Engineer: What is the target, and where does the binder sit?

Analyst: It is an Fe-S metabolism associated domain-containing protein from Planctomycetota, possibly just one domain of it. The site is a largely acidic patch spanning helices and a loop. Structures and changes in binding here are all predicted, not measured.

Engineer: The target sequence is: MNSVQTRLDRIIGEFSDLDGREKLELLLDYANSLAPLSQEYQSRKVSEDRRVPECQTPVFLWAEVTNGMASLIAEVAPEAPTVKGFVAILAAAIDGQPAAAACLLPDNVLEQMGLADVLGILRTRGLRAIVGRVNRGILNEMKPHDHHDQRTM

The starting design, a 90-residue minibinder, is: SPELEKLMREFSKKFDKILAEYEKKLSDPKLSESEREKIIEEFRKAVKKLVKEFKKLAPHAADTSKEKEEAYKLAYNFRKRKRLVIRRYD

Co-folded model of the target and the binder:
């Protein structure tokens, strides 16, 4: 079992004995753990196209690899604390972990936490899109030609 | 409600004893990975049982919606404190 899946299994276990209201409270606790953007990333937010278009509220993501290790940097609009909580969970799972593991987040991680029933279908679609973007972003950062750093349109 | 206050005190004491017991077990530097995982799982089960019992009894002792909310917050706080201990030793 890779290190990211081990971390995800621990977080899934945190949700496993909670009812729907308690799951939302845990999401809010995770939301409060997401670090605010540094000045560097605030500047990059303006100059780079990092908004997640599948989310109705503003979400900005950077899935990066440095020395083979993944990191997830994000800003989520404060009016979307459940989205912020989920992004914080993904960061907790992948930060400082090998990129090869960090690009293998399961499609059904929301269901494994029992969040699909709690959040509803529209919110769940946006969150699945975030998982896909993290997987693709880490995978793209692993490629030998990553120094062809062109800004995203 | 005197009944709810007594229940909350009793369950807080029970939780504190469980927490102290499992923090002591988890602080042993000689634990293997397998032994630590087993202790963590036992800790999860003990807290789950305690919270289940509390959530069964507390609504019947609560007189107001504010008291029901206080009981809910206590149950959630037990689980939160459990998570913080597990994260420290995991």
């Amino acid at each position: 079992m890779n290190s990211v899946q081990t971390r995800l299994d621990r977080i899934i276990g945190e949700f496993s004995d909670l009812d729907g209201r308690e799951k939302l409270e845990l999401l809010l606790d995770y939301a409060n753990s997401l670090a605010p953007l540094s000045q560097e990333y605030q500047s990059r937010k303006v100059s780079e196209d990092r908004r997640v278009p599948e989310c109705q509220t503003p979400v900005f993501l950077w899935a990066e690899v440095t020395n083979g290790m993944a990191s997830l940097i994000a800003e989520v609009a404060p009016e979307a604390p459940t989205v912020k909580g989920f992004v914080a969970i993904l960061a907790a799972a992948i930060d400082g972990q090998p990129a090869a593991a960090a690009c293998l987040l399961p499609d059904n991680v929301l269901e494994q936490m029992g969040l699909a029933d709690v959040l509803g279908i529209l919110r769940t679609r946006g969150l699945r899109a975030i998982v896909g973007r993290v997987n693709r972003g880490i995978l793209n950062e692993m490629k030998p030609h990553d120094h062809h750093d062109q800004r995203t349109m | 409600s005197p009944e709810l206050e007594k229940l909350m005190r009793e369950f807080s004491k029970k939780f504190d004893k469980i927490l102290a017991e499992y923090e002591k077990k988890l602080s042993d530097p000689k634990l293997s990975e397998s032994e630590r995982e087993k202790i963590i799982e036992e800790f999860r089960k003990a807290v789950k049982k305690l919270v289940k019992e509390f959530k069964k009894l507390a609504p019947h002792a609560a007189d107001t919606s504010k008291e029901k909310e206080e009981a809910y917050k206590l149950a959630y706080n037990f689980r939160k404190r459990k998570r913080l201990v597990i994260r420290r030793y995991d």

What happens with the mutation K82E?

Analyst: It ranks far better and becomes the working design. In the binder's third helix, Lys82 forms a salt bridge with the target's Asp17, whereas Glu82 has no lasting contact. The binder's Arg79 also loses its bridge to the target's Glu22. These losses don't explain the gain.

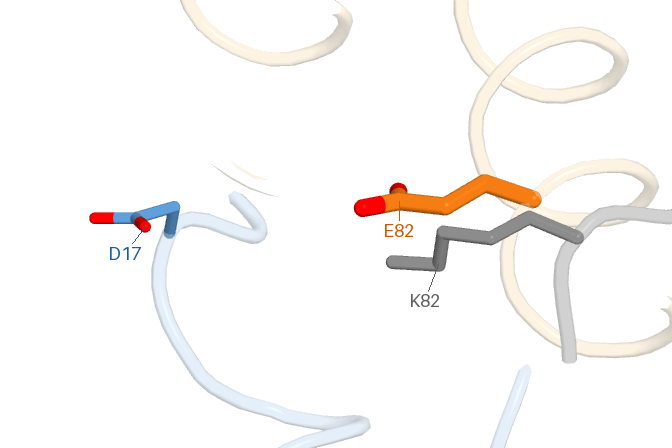
K82E near the target's Asp17, with the old side chain gray, the new one orange and target residues blue. Here and below, any dashes link polar atoms that lie close in one sampled model; a bond that most other predictions lack is treated as absent in the text.

Engineer: What about D90Q, at the binder's tail?

Analyst: This candidate also ranks far better and is carried forward. Asp90 rests against the target's Arg10 and forms a salt bridge with it; Gln90 keeps only the packing. A neutral side chain may suit a surface that is acidic overall.

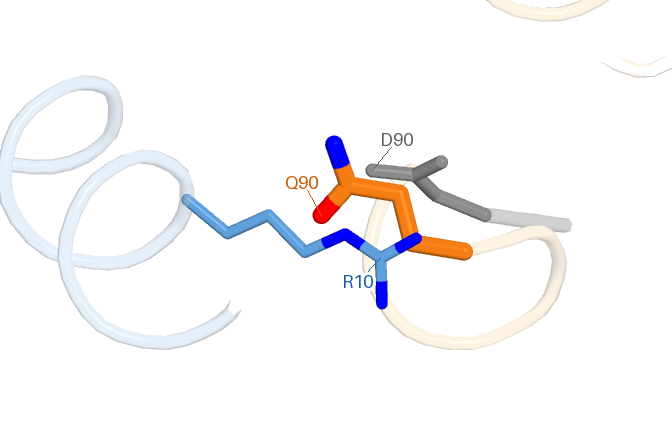
D90Q and the target's Arg10.

Engineer: How does R44I, in the second helix, fare?

Analyst: Far worse, so Arg44 stays. Arginine lies against the target's Gly13 and hydrogen bonds to its backbone, which isoleucine's side chain cannot do. The pose shifts: the binder's Ile44, Ile40 and Glu41 meet the target's Arg10, while its Lys48 and Lys55 lose their bridges to Asp17 and Asp19.

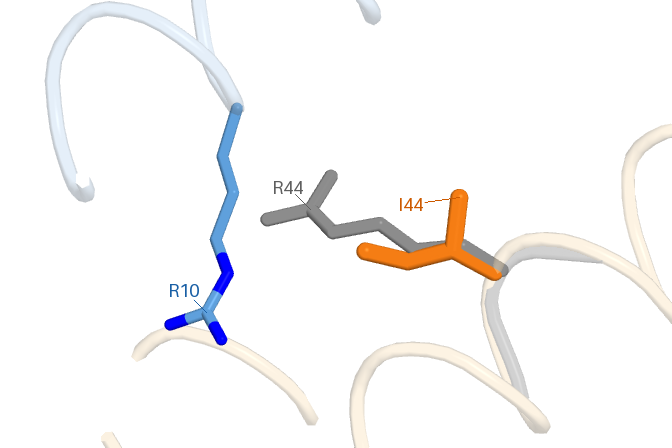
R44I and the target's Arg10, with the old binder laid onto the new pose.

Engineer: And K55I, further along that helix?

Analyst: It ranks far worse and is dropped. Lys55 pairs with the target's Asp19 and Glu22, and with isoleucine the binder cannot be placed reliably. A hydrocarbon side chain probably leaves those acids without a partner.

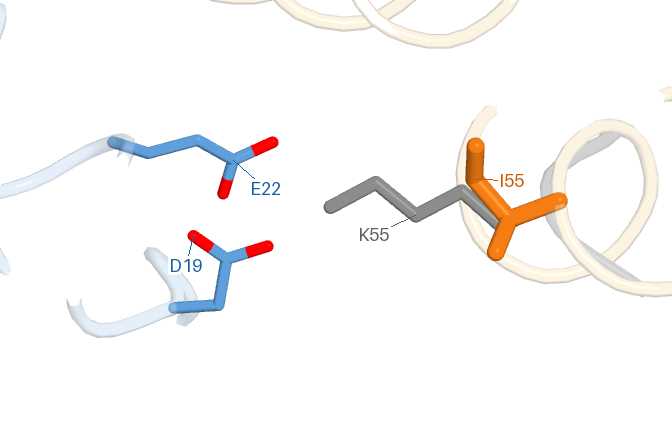
K55I and the target's Asp19 and Glu22, with the variant laid onto the earlier design's pose.

Engineer: What does R87M do in the third helix?

Analyst: The ranking is far worse, so it isn't kept. Arg87 forms a salt bridge with the target's Glu14 and a hydrogen bond with its Tyr30. Methionine offers length but neither charge nor a donor, which may be why no dependable binding position emerges.

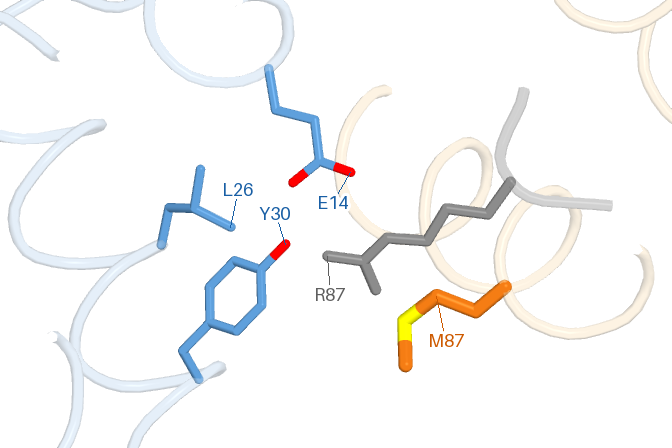
R87M and the target's Glu14, Leu26 and Tyr30.

Engineer: How about E69D, earlier in that helix?

Analyst: It ranks about the same, and Glu69 remains. Either acid pairs with the target's Arg21, so the shorter reach seems tolerable. Elsewhere, the binder's Lys80 gains a bridge to Asp29 and its Arg44 leaves Gly13.

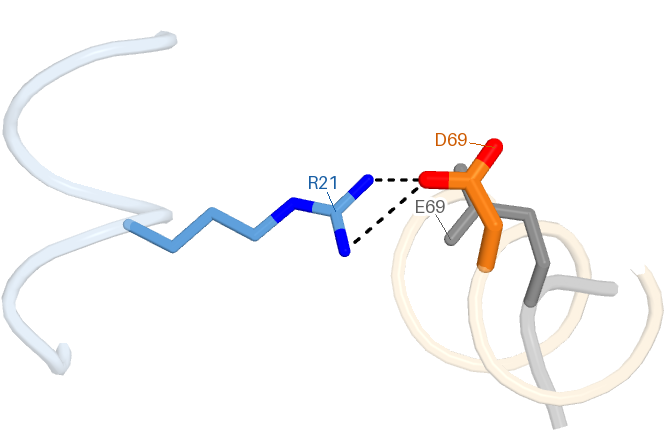
E69D and the target's Arg21.

Engineer: And E33D, in the second helix?

Analyst: The ranking hardly moves, and the working design stands. Glu33 only grazes the target's Arg10 and Asp33 makes no persistent contact, so there is probably little to lose.

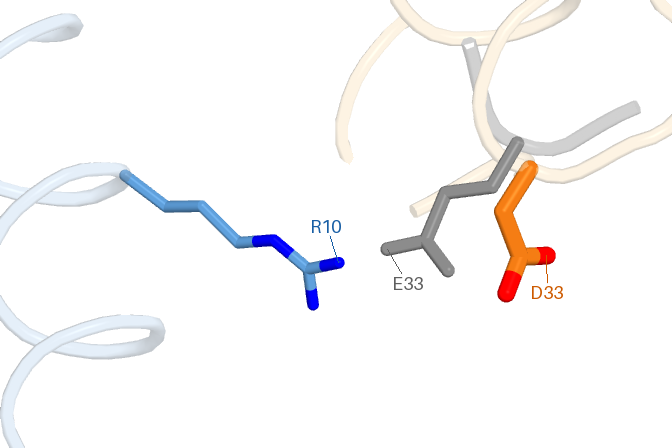
E33D and the target's Arg10.

Engineer: What does R87Q give?

Analyst: A candidate that ranks far worse and is set aside. Glutamine hydrogen bonds to the target's Glu14, but arginine's salt bridge and its bond to Tyr30 are gone. Taken with methionine, this suggests that neither length nor polarity alone replaces arginine's charged tip.

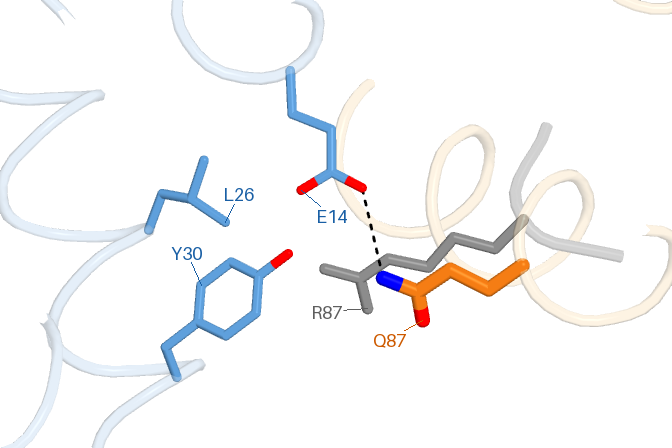
R87Q and the target's Glu14, Leu26 and Tyr30.

Engineer: What about A75R, in the third helix?

Analyst: It ranks better and joins the working design. Ala75 has no regular contact, whereas Arg75 reaches the target's Asp19 and Glu22 with salt bridges. Nearby on the binder, Arg79 regains Glu22, Lys55 gives it up, and Tyr72 leaves it for a hydrogen bond to Glu25. Added positive charge among these acids plausibly accounts for the gain.

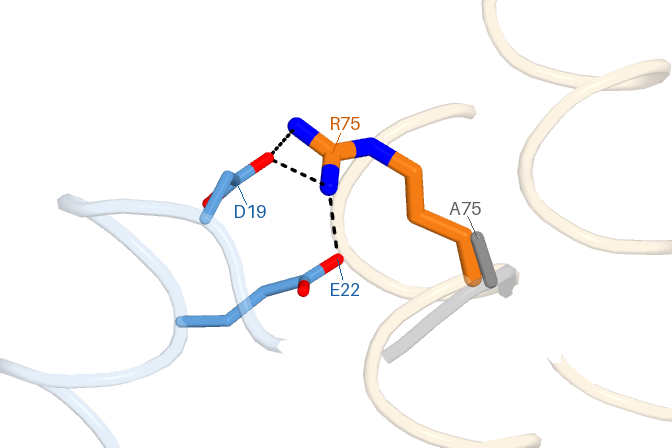
A75R and the target's Asp19 and Glu22.

Engineer: And Y72H, a turn earlier?

Analyst: That ranks far worse, so tyrosine stays. Tyr72 leans on the target's Arg21 and hydrogen bonds to Glu25. Histidine touches and hydrogen bonds to both, so its own contacts don't explain the drop. The binder's Arg79 loses Glu22, and the smaller ring may fill the space less well.

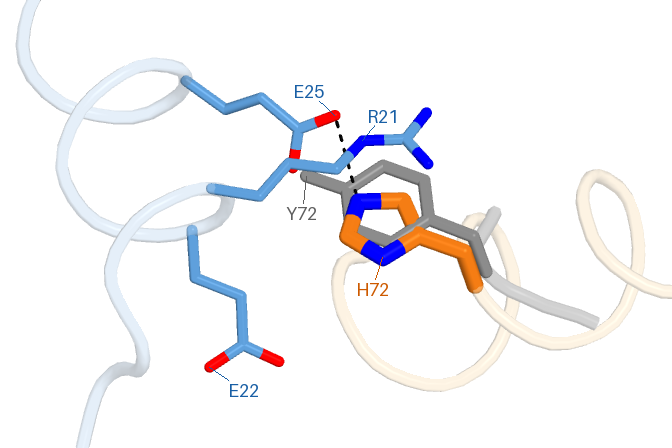
Y72H and the target's Arg21, Glu22 and Glu25.

Engineer: Does E41D, in the second helix, change anything?

Analyst: The result is essentially level, and Glu41 is retained. Neither side chain stays in touch with the target, and the charge is unchanged.

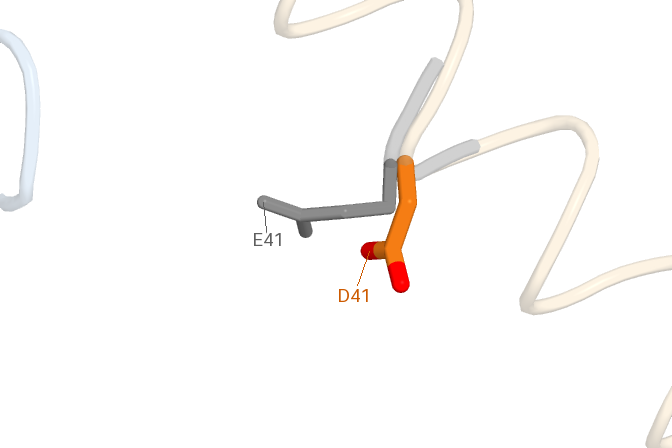
E41D, with no target residue close enough to be drawn.

Engineer: How does R44Q compare?

Analyst: It ranks far worse and is discarded. Glutamine hydrogen bonds to the backbone of the target's Arg10 instead of Gly13. The binder's Lys55 loses Asp19, and its Arg79 loses the Asp17 backbone and Leu18. Arginine's reach and charge may help seat the binder along that loop.

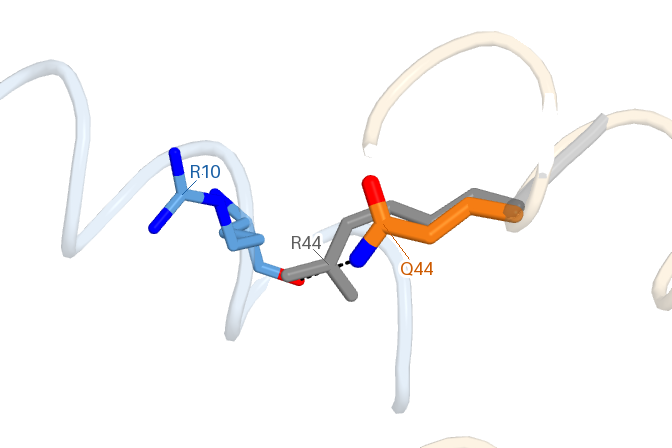
R44Q and the target's Arg10, with the old binder laid onto the new pose.

Engineer: What of K73Q, in the third helix?

Analyst: It ranks worse, so Lys73 remains. Lysine has no consistent contact, and glutamine just brushes the target's Arg21. The neighbouring Tyr72 loses its hydrogen bond to the target's Glu25, so the cost may be indirect, or reflect less positive charge near an acidic surface.

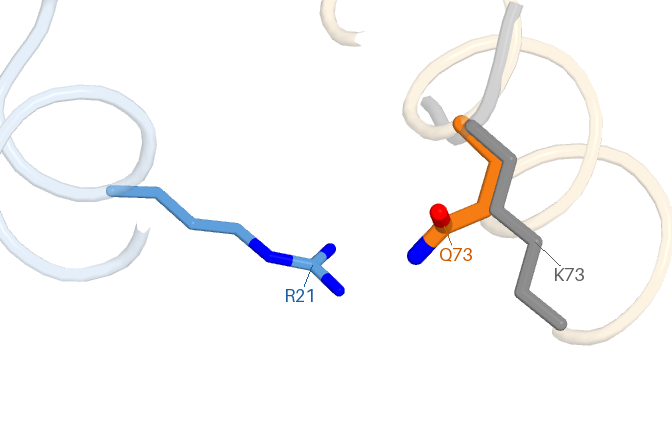
K73Q and the target's Arg21.

Engineer: And R44I, now with Arg75 present?

Analyst: Again it ranks far worse and is left out. Ile44 trades the target's Gly13 for Arg10, and the pose shifts. The binder's Glu37, Ile40 and Glu41 gather around Arg10, while Lys48 and Lys55 let go of Asp17 and Asp19. The new contacts apparently don't compensate.

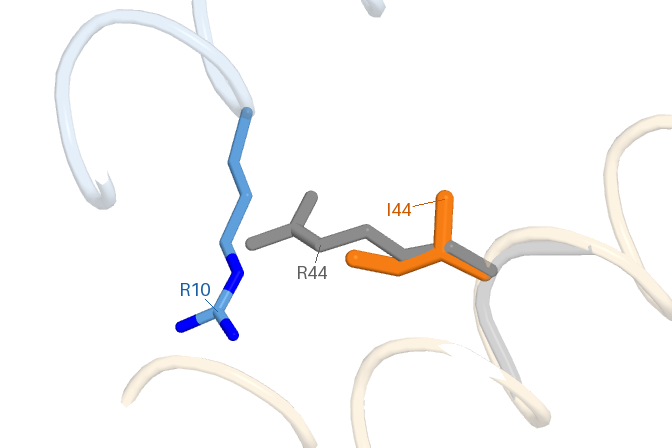
R44I and the target's Arg10, with the old binder laid onto the new pose.

Engineer: What happens with Q90E at the tail?

Analyst: This ranks far worse, and Gln90 stays. Glutamate keeps the packing on the target's Arg10 and adds a salt bridge, while the binder's Arg79 loses Glu22. Both acids trail glutamine here, and glutamate matches its size, so negative charge is the likely problem.

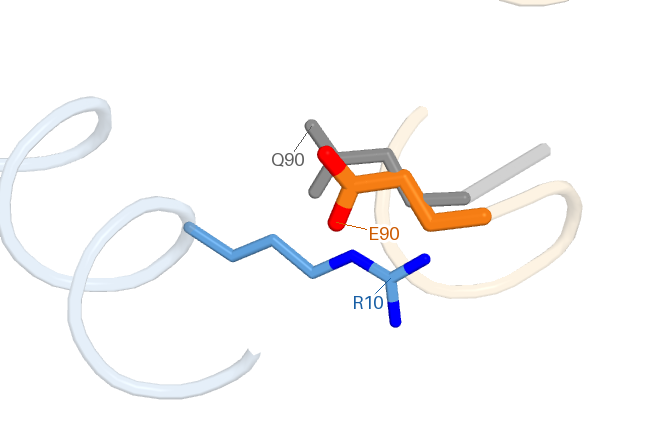
Q90E and the target's Arg10.

Engineer: And R83Y, in the third helix?

Analyst: Its ranking is far worse, so Arg83 is kept. Tyrosine preserves the packing on the target's Glu14 and Leu26 but not the salt bridge to Asp29. The binder's Lys80 picks up Asp29, yet Tyr72 loses its hydrogen bond to Glu25 and Arg79 its bridge to Glu22. Packing without charge seems insufficient.

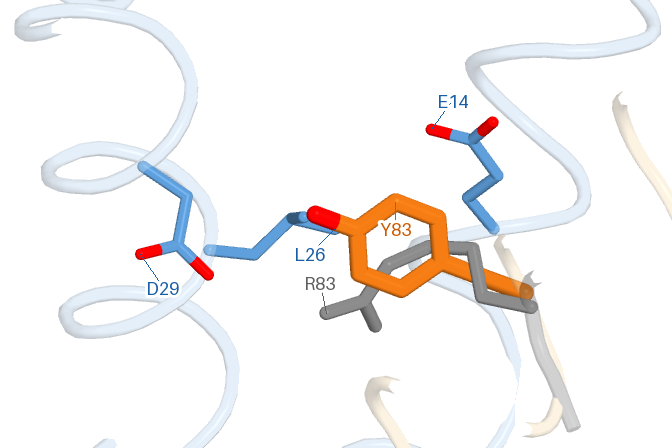
R83Y and the target's Glu14, Leu26 and Asp29.

Engineer: Which design is best overall?

Analyst: The one carrying K82E, D90Q and A75R, which ranks far better than the start and has a confidently predicted interface. Its sequence is: SPELEKLMREFSKKFDKILAEYEKKLSDPKLSESEREKIIEEFRKAVKKLVKEFKKLAPHAADTSKEKEEAYKLRYNFRKRERLVIRRYQ

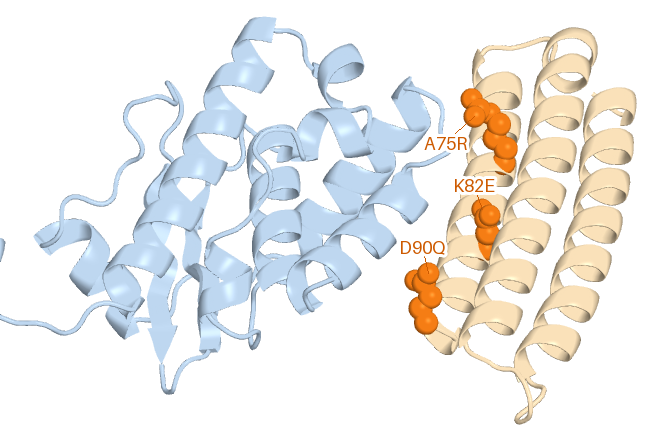
The final complex, with the target pale blue, the binder pale orange and side chains that differ from the start as orange spheres.

Engineer: What does this target want from a binder?

Analyst: The predictions favor long, positive side chains facing its acids: Lys55 at Asp19, Arg75 at Asp19 and Glu22, Arg83 at Asp29, and Arg87 at Glu14 and Tyr30. They also favor Arg44 against the target's Gly13, tyrosine over histidine at binder position 72, lysine at 73, and either acid at 69 opposite Arg21. The binder's Lys48, Tyr76 and Arg79 also carry the modelled interface, though no mutation tests them.

They disfavor the neutral replacements tried at binder positions 44, 55, 83 and 87, and an acid at 90. A salt bridge alone is no guarantee of better predicted binding: Glu82 and Gln90 each rank far better after giving one up.